The target was PraB, a protein activator of alkane oxidation from Sphingomonadales.

Target sequence: MNRILLTCIGTLATVGMTGTAFAAPRVGPPSTPFTAVGPAQLTNPPLVLNCTFTLNGNTGPALPTPPLPAGAAGGTITGGTNTGPGLCPAVTVDAATFTVTSATATGGTGNVNGLVVRLAGTPVCTATGPVSFTFANNGAAPSTIGFSGPIPGTTCSVITNLTITSAPDINAFP

Starting minibinder, 65 residues: QNKALLAKLRKLLRKFIRDVRNGQYSFGPNGKNTKKQRRAQIRYLRRIFRKRLRELAAADDDDDQ

Here is the predicted structure of the unmutated complex.
């Protein structure tokens, strides 16, 4: 009687002691510059621009706790530039920050904070709130970053699908 | 000192207006712009570039004064 009860209690205590890690969604490697490139459509009526967008940034410092591999809760965008037809070379993105809000083994989601898009140096899309993005690790293939939707507080919207072109690749993980 | 940047921006504005008028590229994913759409785009471009040109001209005047 008592040994069976102690075994059950010990099993429950072991399960409880192993508990779930308090995962903070991350991107890694930490402290790592990255470049992502891909097609982007910027809509700000009466303009619709279809450009090749280059985004530069850095992952932030390593979080102090497991799991491995080491990663950051977010990072910085150092800027963005565009090539392509028409007005594309005149479109830039200012320095901003980003955070990872969720992550799994295959990707995650996050927010860009402080997004400003300029046309010929004039701000034309100044976000009043976070701009959501999606992230896909893509296994051995380079990771991709998706933005799709309105820029908060503006008449602008963006659709883009960027691929990490720098080395090492950047991945999201829990 | 901003004179070179002002000249560059004026040249860019003229180029972009010409390209819009000539239909050199689509502004939308699905087709060609109408005359009304092109006029609206030119008005928008003039507004944005003129704002920037005025800012740079004011800074250049301060430097000269």
């Amino acid at each position: 009687m008592n040994r069976i009860l102690l075994t059950c209690i010990g099993t429950l205590a072991t399960v409880g002691m192993t508990g779930t890690a308090f995962a903070a969604p991350r991107v890694g490697p930490p402290s790592t510059p990255f470049t992502a490139v891909g097609p982007a459509q910027l809509t700000n009526p009466p303009l619709v621009l279809n450009c090749t967008f280059t985004l530069n940034g850095n992952t932030g410092p390593a979080l102090p706790t497991p799991p491995l591999p080491a990663g950051a809760a977010g990072g910085t965008i150092t800027g963005g530039t565009n090539t392509g037809p028409g007005l594309c070379p005149a479109v830039t993105v200012d320095a901003a920050t980003f955070t990872v809000t969720s992550a799994t083994a295959t990707g995650g989601t996050g927010n860009v904070n402080g997004l400003v898009v300029r046309l010929a140096g004039t701000p034309v899309c100044t976000a009043t709130g976070p701009v959501s993005f999606t992230f896909a690790n893509n296994g051995a293939a380079p990771s991709t970053i998706g933005f799709s939707g309105p820029i908060p507080g503006t008449t602008c919207s963006v659709i883009t699908n960027l691929t990490i072109t720098s080395a090492p690749d950047i991945n999201a993980f829990p | 000192q901003n004179k070179a940047l002002l000249a560059k921006l004026r040249k860019l504005l003229r180029k972009f207006i010409r390209d819009v008028r000539n239909g050199q590229y689509s502004f939308g994913p699905n087709g060609k712009n109408t005359k009304k759409q092109r006029r609206a785009q030119i008005r928008y471009l003039r507004r944005i570039f003129r704002k920037r040109l005025r800012e740079l001209a004011a800074a250049d005047d301060d430097d000269d004064q």

All structures and binding outcomes described here were predicted by computation, and none was measured.

## Variant 1

With Tyr25→Ile in the binder's loop and Ala40→Phe and Gln41→Ile in its second helix, the variant ranked lower than the starting design. Neither molecule could be placed reliably on the target, so contacts could not explain the difference. The starting design was retained.

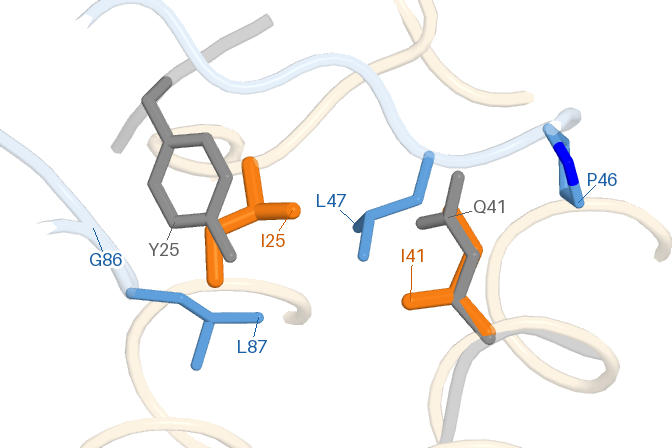
Tyr25→Ile and Gln41→Ile near target Pro46, Leu47, Gly86 and Leu87, with the old binder overlaid on the new pose, old side chains gray, new ones orange and target residues blue. Throughout, dashed lines are the polar contacts of just the one model drawn; a bond that most other predictions lack is treated as absent in the text.

## Variant 2

Phe27→Asp in the loop, combined with Ile48→Val and Asp64→Glu in the second helix, left the ranking essentially unchanged. There was still no dependable binding arrangement to interpret, and the replacements were dropped.

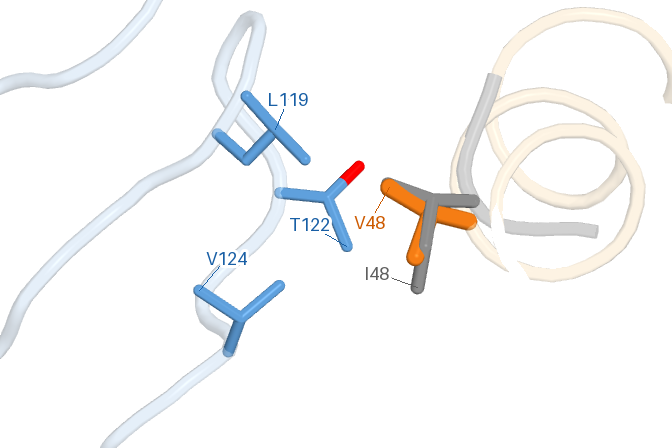
Ile48→Val beside target Leu119, Thr122 and Val124.

## Variant 3

The single loop replacement Phe27→Tyr was predicted to boost binding. The binder now adopted a defined position, with Tyr27 resting against target Pro46 and Leu47. Tyrosine keeps an aromatic ring suited to these nonpolar residues and adds a hydroxyl, which may have favored a partly exposed site, although no hydrogen bond to the target appeared for it. This became the best design so far.

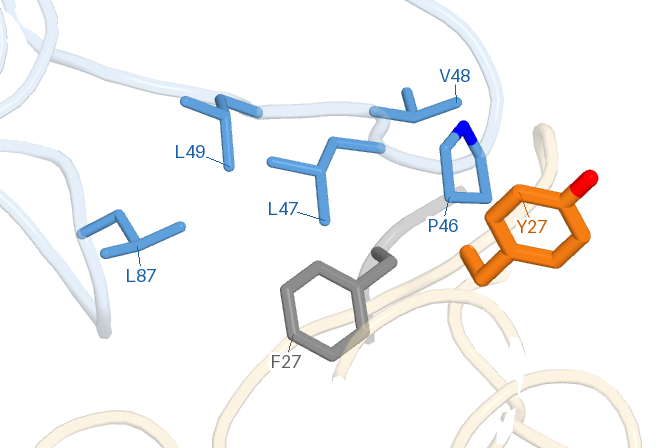
Phe27→Tyr with target Pro46, Leu47, Val48, Leu49 and Leu87.

## Variant 4

The modelled interface improved with Gln1→Ser at the amino terminus, Phe16→Ala in the first helix and Gly28→Pro in the loop. Ala16 kept the phenylalanine's contact with target Leu87 but lost Ala90, while binder Leu12 and Tyr25 gained packing against target Leu87 and Leu49, respectively. Before and after, position 1 had no lasting contact and position 28 only grazed target Val48. A smaller side chain or a stiffer loop may have let the binder settle better, but the effects could not be separated. All three were kept.

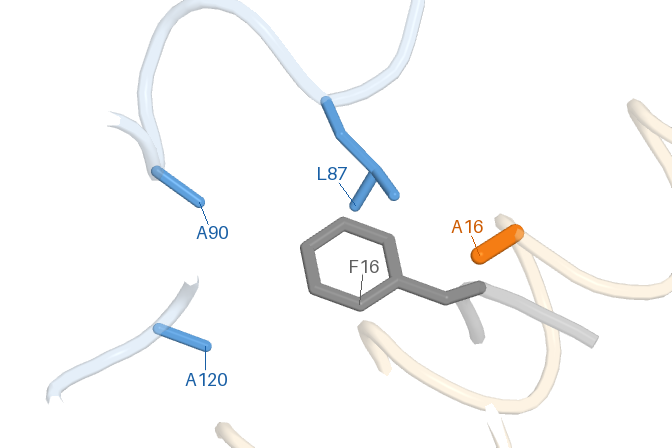
Phe16→Ala with target Leu87, Ala90 and Ala120.

## Variant 5

Tyr44→Arg, Ile48→Gln and Lys51→Gln, all in the second helix, were predicted to diminish binding sharply and were discarded. Binder Tyr44 had hydrogen-bonded to target Asn44 and covered Pro46 and Leu47. Binder Ile48 had packed against target Thr122 and Val124, while Lys51 merely brushed that threonine. The variant had no reliable placement, plausibly because two packing side chains had become charged or polar.

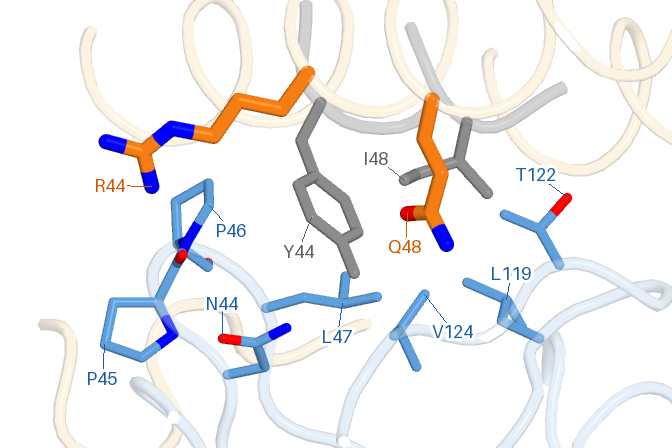
Ile48→Gln and Tyr44→Arg, overlaid on the earlier pose, near target Asn44, Pro46, Leu47, Thr122 and Val124.

## Variant 6

Ser26→Lys in the loop ranked higher and was carried forward. The serine had made no persistent contact, whereas the lysine lightly touched target Val48, and neighboring binder Tyr27 gained packing against target Thr43. Such a marginal contact suggested that lysine acted indirectly, perhaps by adjusting the loop.

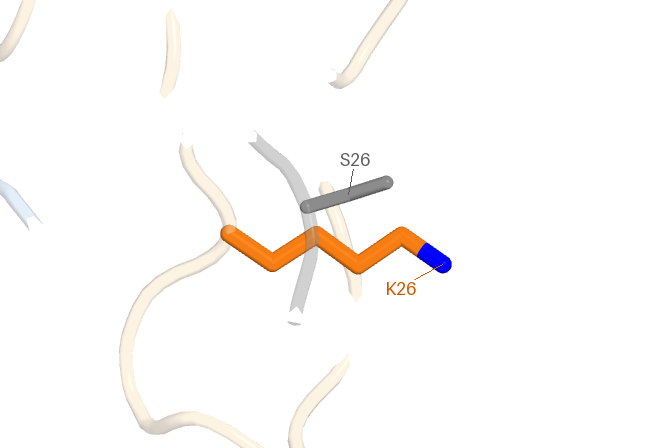
Ser26→Lys, with no target residue close enough to draw.

## Variant 7

A variant carrying Gln24→Phe in the loop was predicted to bind more tightly. Where glutamine had only skimmed target Pro85 and Gly86, phenylalanine packed against both. A proline ring and the unshielded backbone of glycine offer a good seat for a flat aromatic group, which probably outweighed the loss of binder Tyr27's contact with target Thr43. Phe24 was kept.

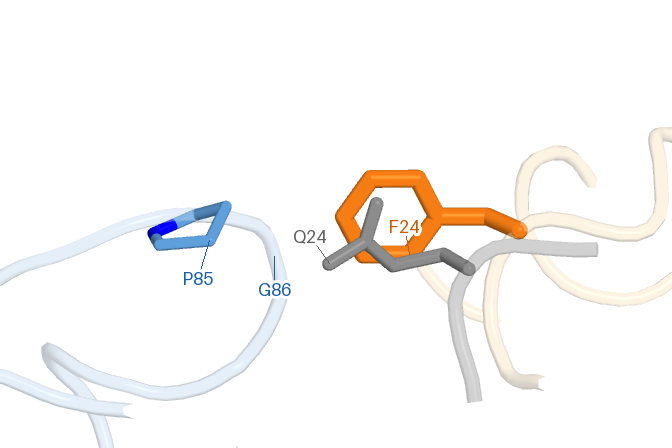
Gln24→Phe beside target Pro85 and Gly86.

## Variant 8

On its own, Ile48→Val in the second helix made no appreciable difference to predicted binding. Valine, also branched and nonpolar but one carbon smaller, preserved the packing against target Leu119, Thr122 and Val124 and the backbone hydrogen bond to Thr122. Binder Leu45 lost its contact with target Leu87 at no evident cost. The best design so far retained isoleucine.

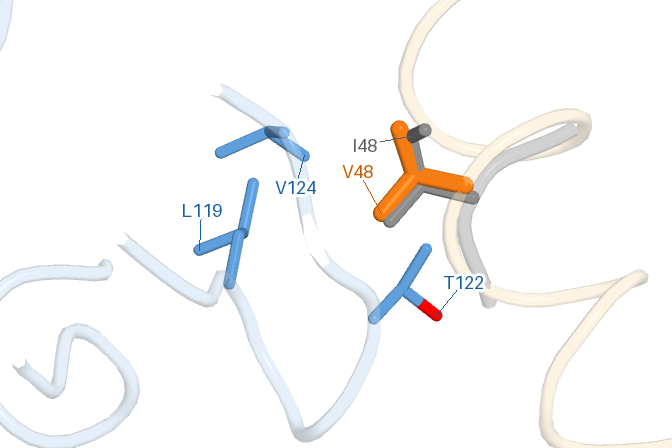
Ile48→Val with target Leu119, Thr122 and Val124.

## Variant 9

With Lys26→Val and Tyr27→Glu in the loop and Arg52→Ser in the second helix, the modelled interface deteriorated severely. Binder Tyr27 had by now lain across target Pro45, Pro46 and Val48, whereas binder Lys26 and Arg52 had made only glancing contacts. Putting a carboxylate at that nonpolar patch was the likeliest reason the variant lacked a defined position, though this was not tested alone. None was kept.

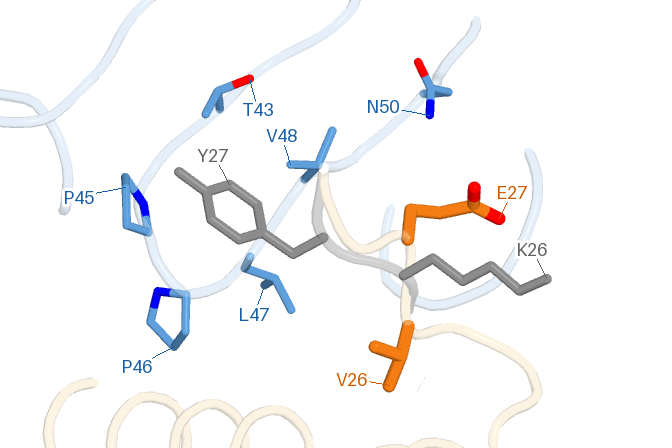
Tyr27→Glu and Lys26→Val, overlaid on the earlier pose, near target Pro45, Pro46, Leu47 and Val48.

## Variant 10

Ala40→Pro in the second helix was predicted to diminish binding. Proline still met target Pro46, as alanine had, but binder Tyr27, Leu45 and Ile48 lost their respective contacts with target Val48, Leu87 and Leu119. Proline restricts the backbone and lacks an amide hydrogen, so it may have shifted the helix. Alanine stayed.

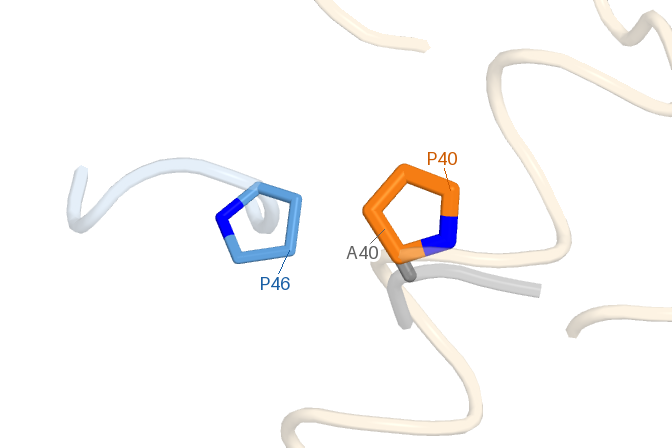
Ala40→Pro beside target Pro46.

## Variant 11

The combination of Leu12→Met and Ala16→Glu in the first helix with Tyr27→Glu in the loop ranked far lower and was set aside. Binder Leu12 and Ala16 had both leaned on target Leu87, and binder Tyr27 on target Pro45, Pro46 and Val48. No dependable complex remained. The cost of burying charges against two nonpolar patches could explain this, although each replacement's share was unknown.

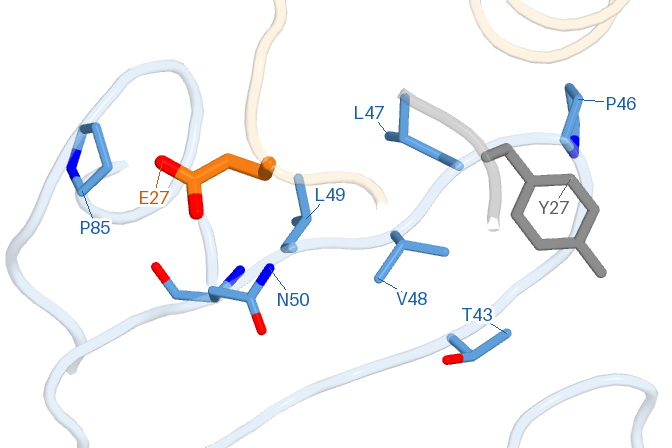
Tyr27→Glu, overlaid on the earlier pose, near target Pro46, Leu47, Val48 and Leu49.

## Variant 12

After Ala40→Val, Gln41→Phe and Phe49→Leu in the second helix, the binder was predicted to bind far more weakly. Binder Ala40 and Gln41 had packed against target Pro46, with the glutamine also hydrogen-bonding to its backbone and contacting target Leu47. Binder Phe49 had bridged target Leu87 and Ala120. The variant's placement became uncertain, perhaps through the lost hydrogen bond, crowding near the proline or leucine's shorter reach. All three were rejected.

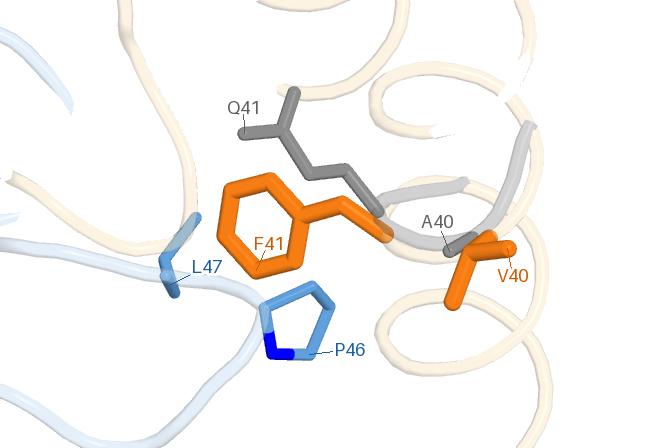
Gln41→Phe and Ala40→Val, overlaid on the earlier pose, near target Pro46 and Leu47.

## Variant 13

Leu6→Met in the first helix, with Ile48→Val and Lys51→Ala in the second, gave a variant predicted to bind better. The contacts did not show why: position 6 still had no steady partner, binder Val48 reproduced isoleucine's interactions, and position 51 still only grazed target Thr122. Since Ile48→Val alone had been neutral, the gain probably involved the other replacements or the combination. All three entered the best design so far.

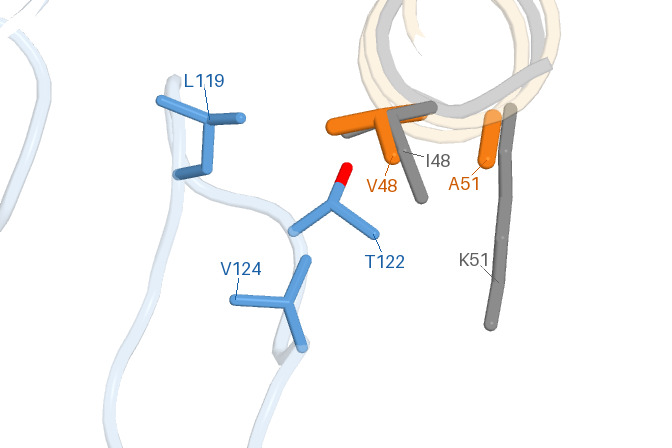
Ile48→Val and Lys51→Ala with target Leu119, Thr122 and Val124.

## Variant 14

The ranking held level with Asn33→Pro in the loop. Neither residue engaged the target steadily, but nearby contacts shifted. Binder Tyr25 gained target Gly86, and binder Pro28 gained target Thr43 and Pro45. Meanwhile, binder Tyr27 lost target Pro45, and both it and binder Pro29 lost target Val48. Gains and losses apparently balanced, and the replacement was not adopted.

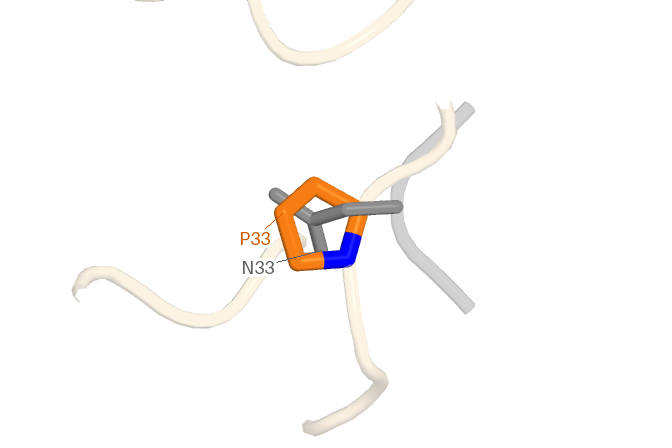
Asn33→Pro, with no target residue near enough to show.

## Variant 15

Arg38→Lys, Ala40→Glu and Ala59→Leu in the second helix left predicted binding about the same and were not retained. Positions 38 and 59 remained without steady contacts, and Glu40 met target Pro46 as alanine had, suggesting that this position could accommodate a charge. Some loop packing passed from binder Tyr27 and Pro29 to Pro28.

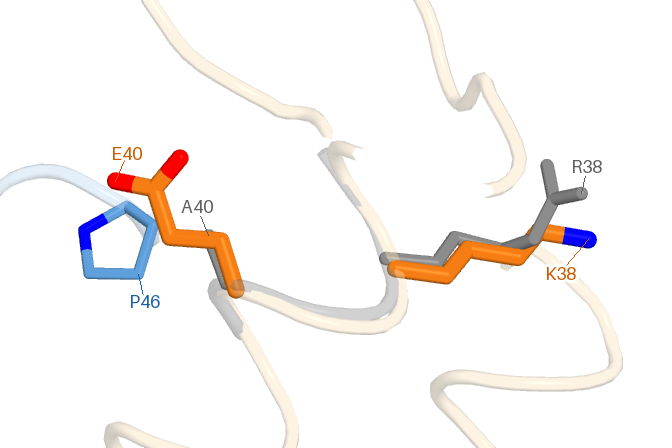
Ala40→Glu and Arg38→Lys with target Pro46.

## Variant 16

A variant with Leu5→Glu in the first helix and Arg38→Lys and Asp61→Ala in the second ranked alongside the best design so far. None of these positions made lasting target contact before or after, which probably explained the indifference, although binder Leu45 lost its packing against target Leu87. The replacements were left out.

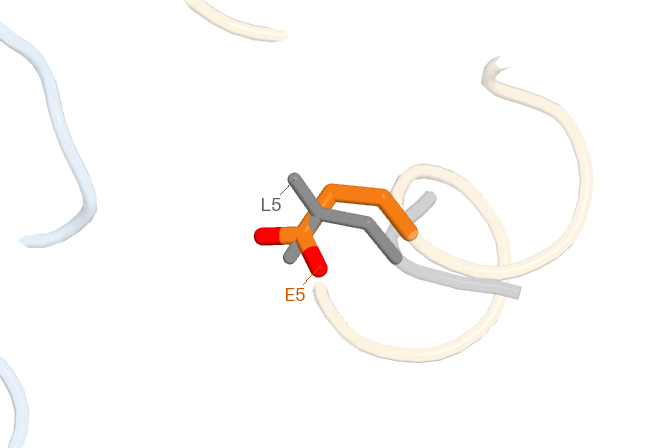
Leu5→Glu, with no target residue within drawing range.

## What the predictions favor

Variant 13 was the best design overall, ranking far above the start and forming a confidently modelled interface. It carried Gln1→Ser, Leu6→Met, Phe16→Ala, Gln24→Phe, Ser26→Lys, Phe27→Tyr, Gly28→Pro, Ile48→Val and Lys51→Ala.

Final sequence: SNKALMAKLRKLLRKAIRDVRNGFYKYPPNGKNTKKQRRAQIRYLRRVFRARLRELAAADDDDDQ

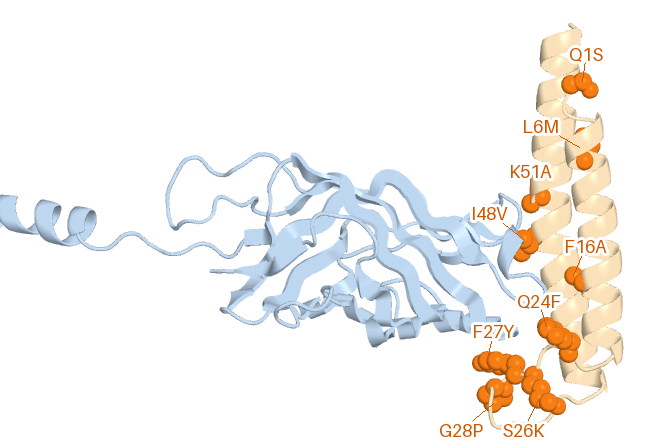
The final complex, with the target pale blue, the binder pale orange and side chains that differ from the start as orange spheres.

The predictions favored largely nonpolar coverage of three target patches, supported by a few hydrogen bonds. At target Asn44 to Leu49, the binder used aromatic Tyr25, Tyr27 and Tyr44, helped by Pro29 and Ala40, with hydrogen bonds from Gln41 and Tyr44. At target Pro85 to Leu87, binder Phe24 laid a ring over the proline and glycine, while binder Leu12, Ala16, Leu45 and Phe49 surrounded the leucine and Tyr25 hydrogen-bonded to its backbone. At target Leu119 to Val124, either isoleucine or valine served at binder position 48, flanked by Phe49 and Arg52.

The clearest individual preferences were for phenylalanine at binder position 24, lysine at 26 and tyrosine at 27. The predictions disfavored proline at 40. On the evidence of combined replacements only, they also argued against charge at 16, 27 or 44, a polar side chain at 48, and giving up the hydrogen-bonding glutamine at 41 or the ring at 49.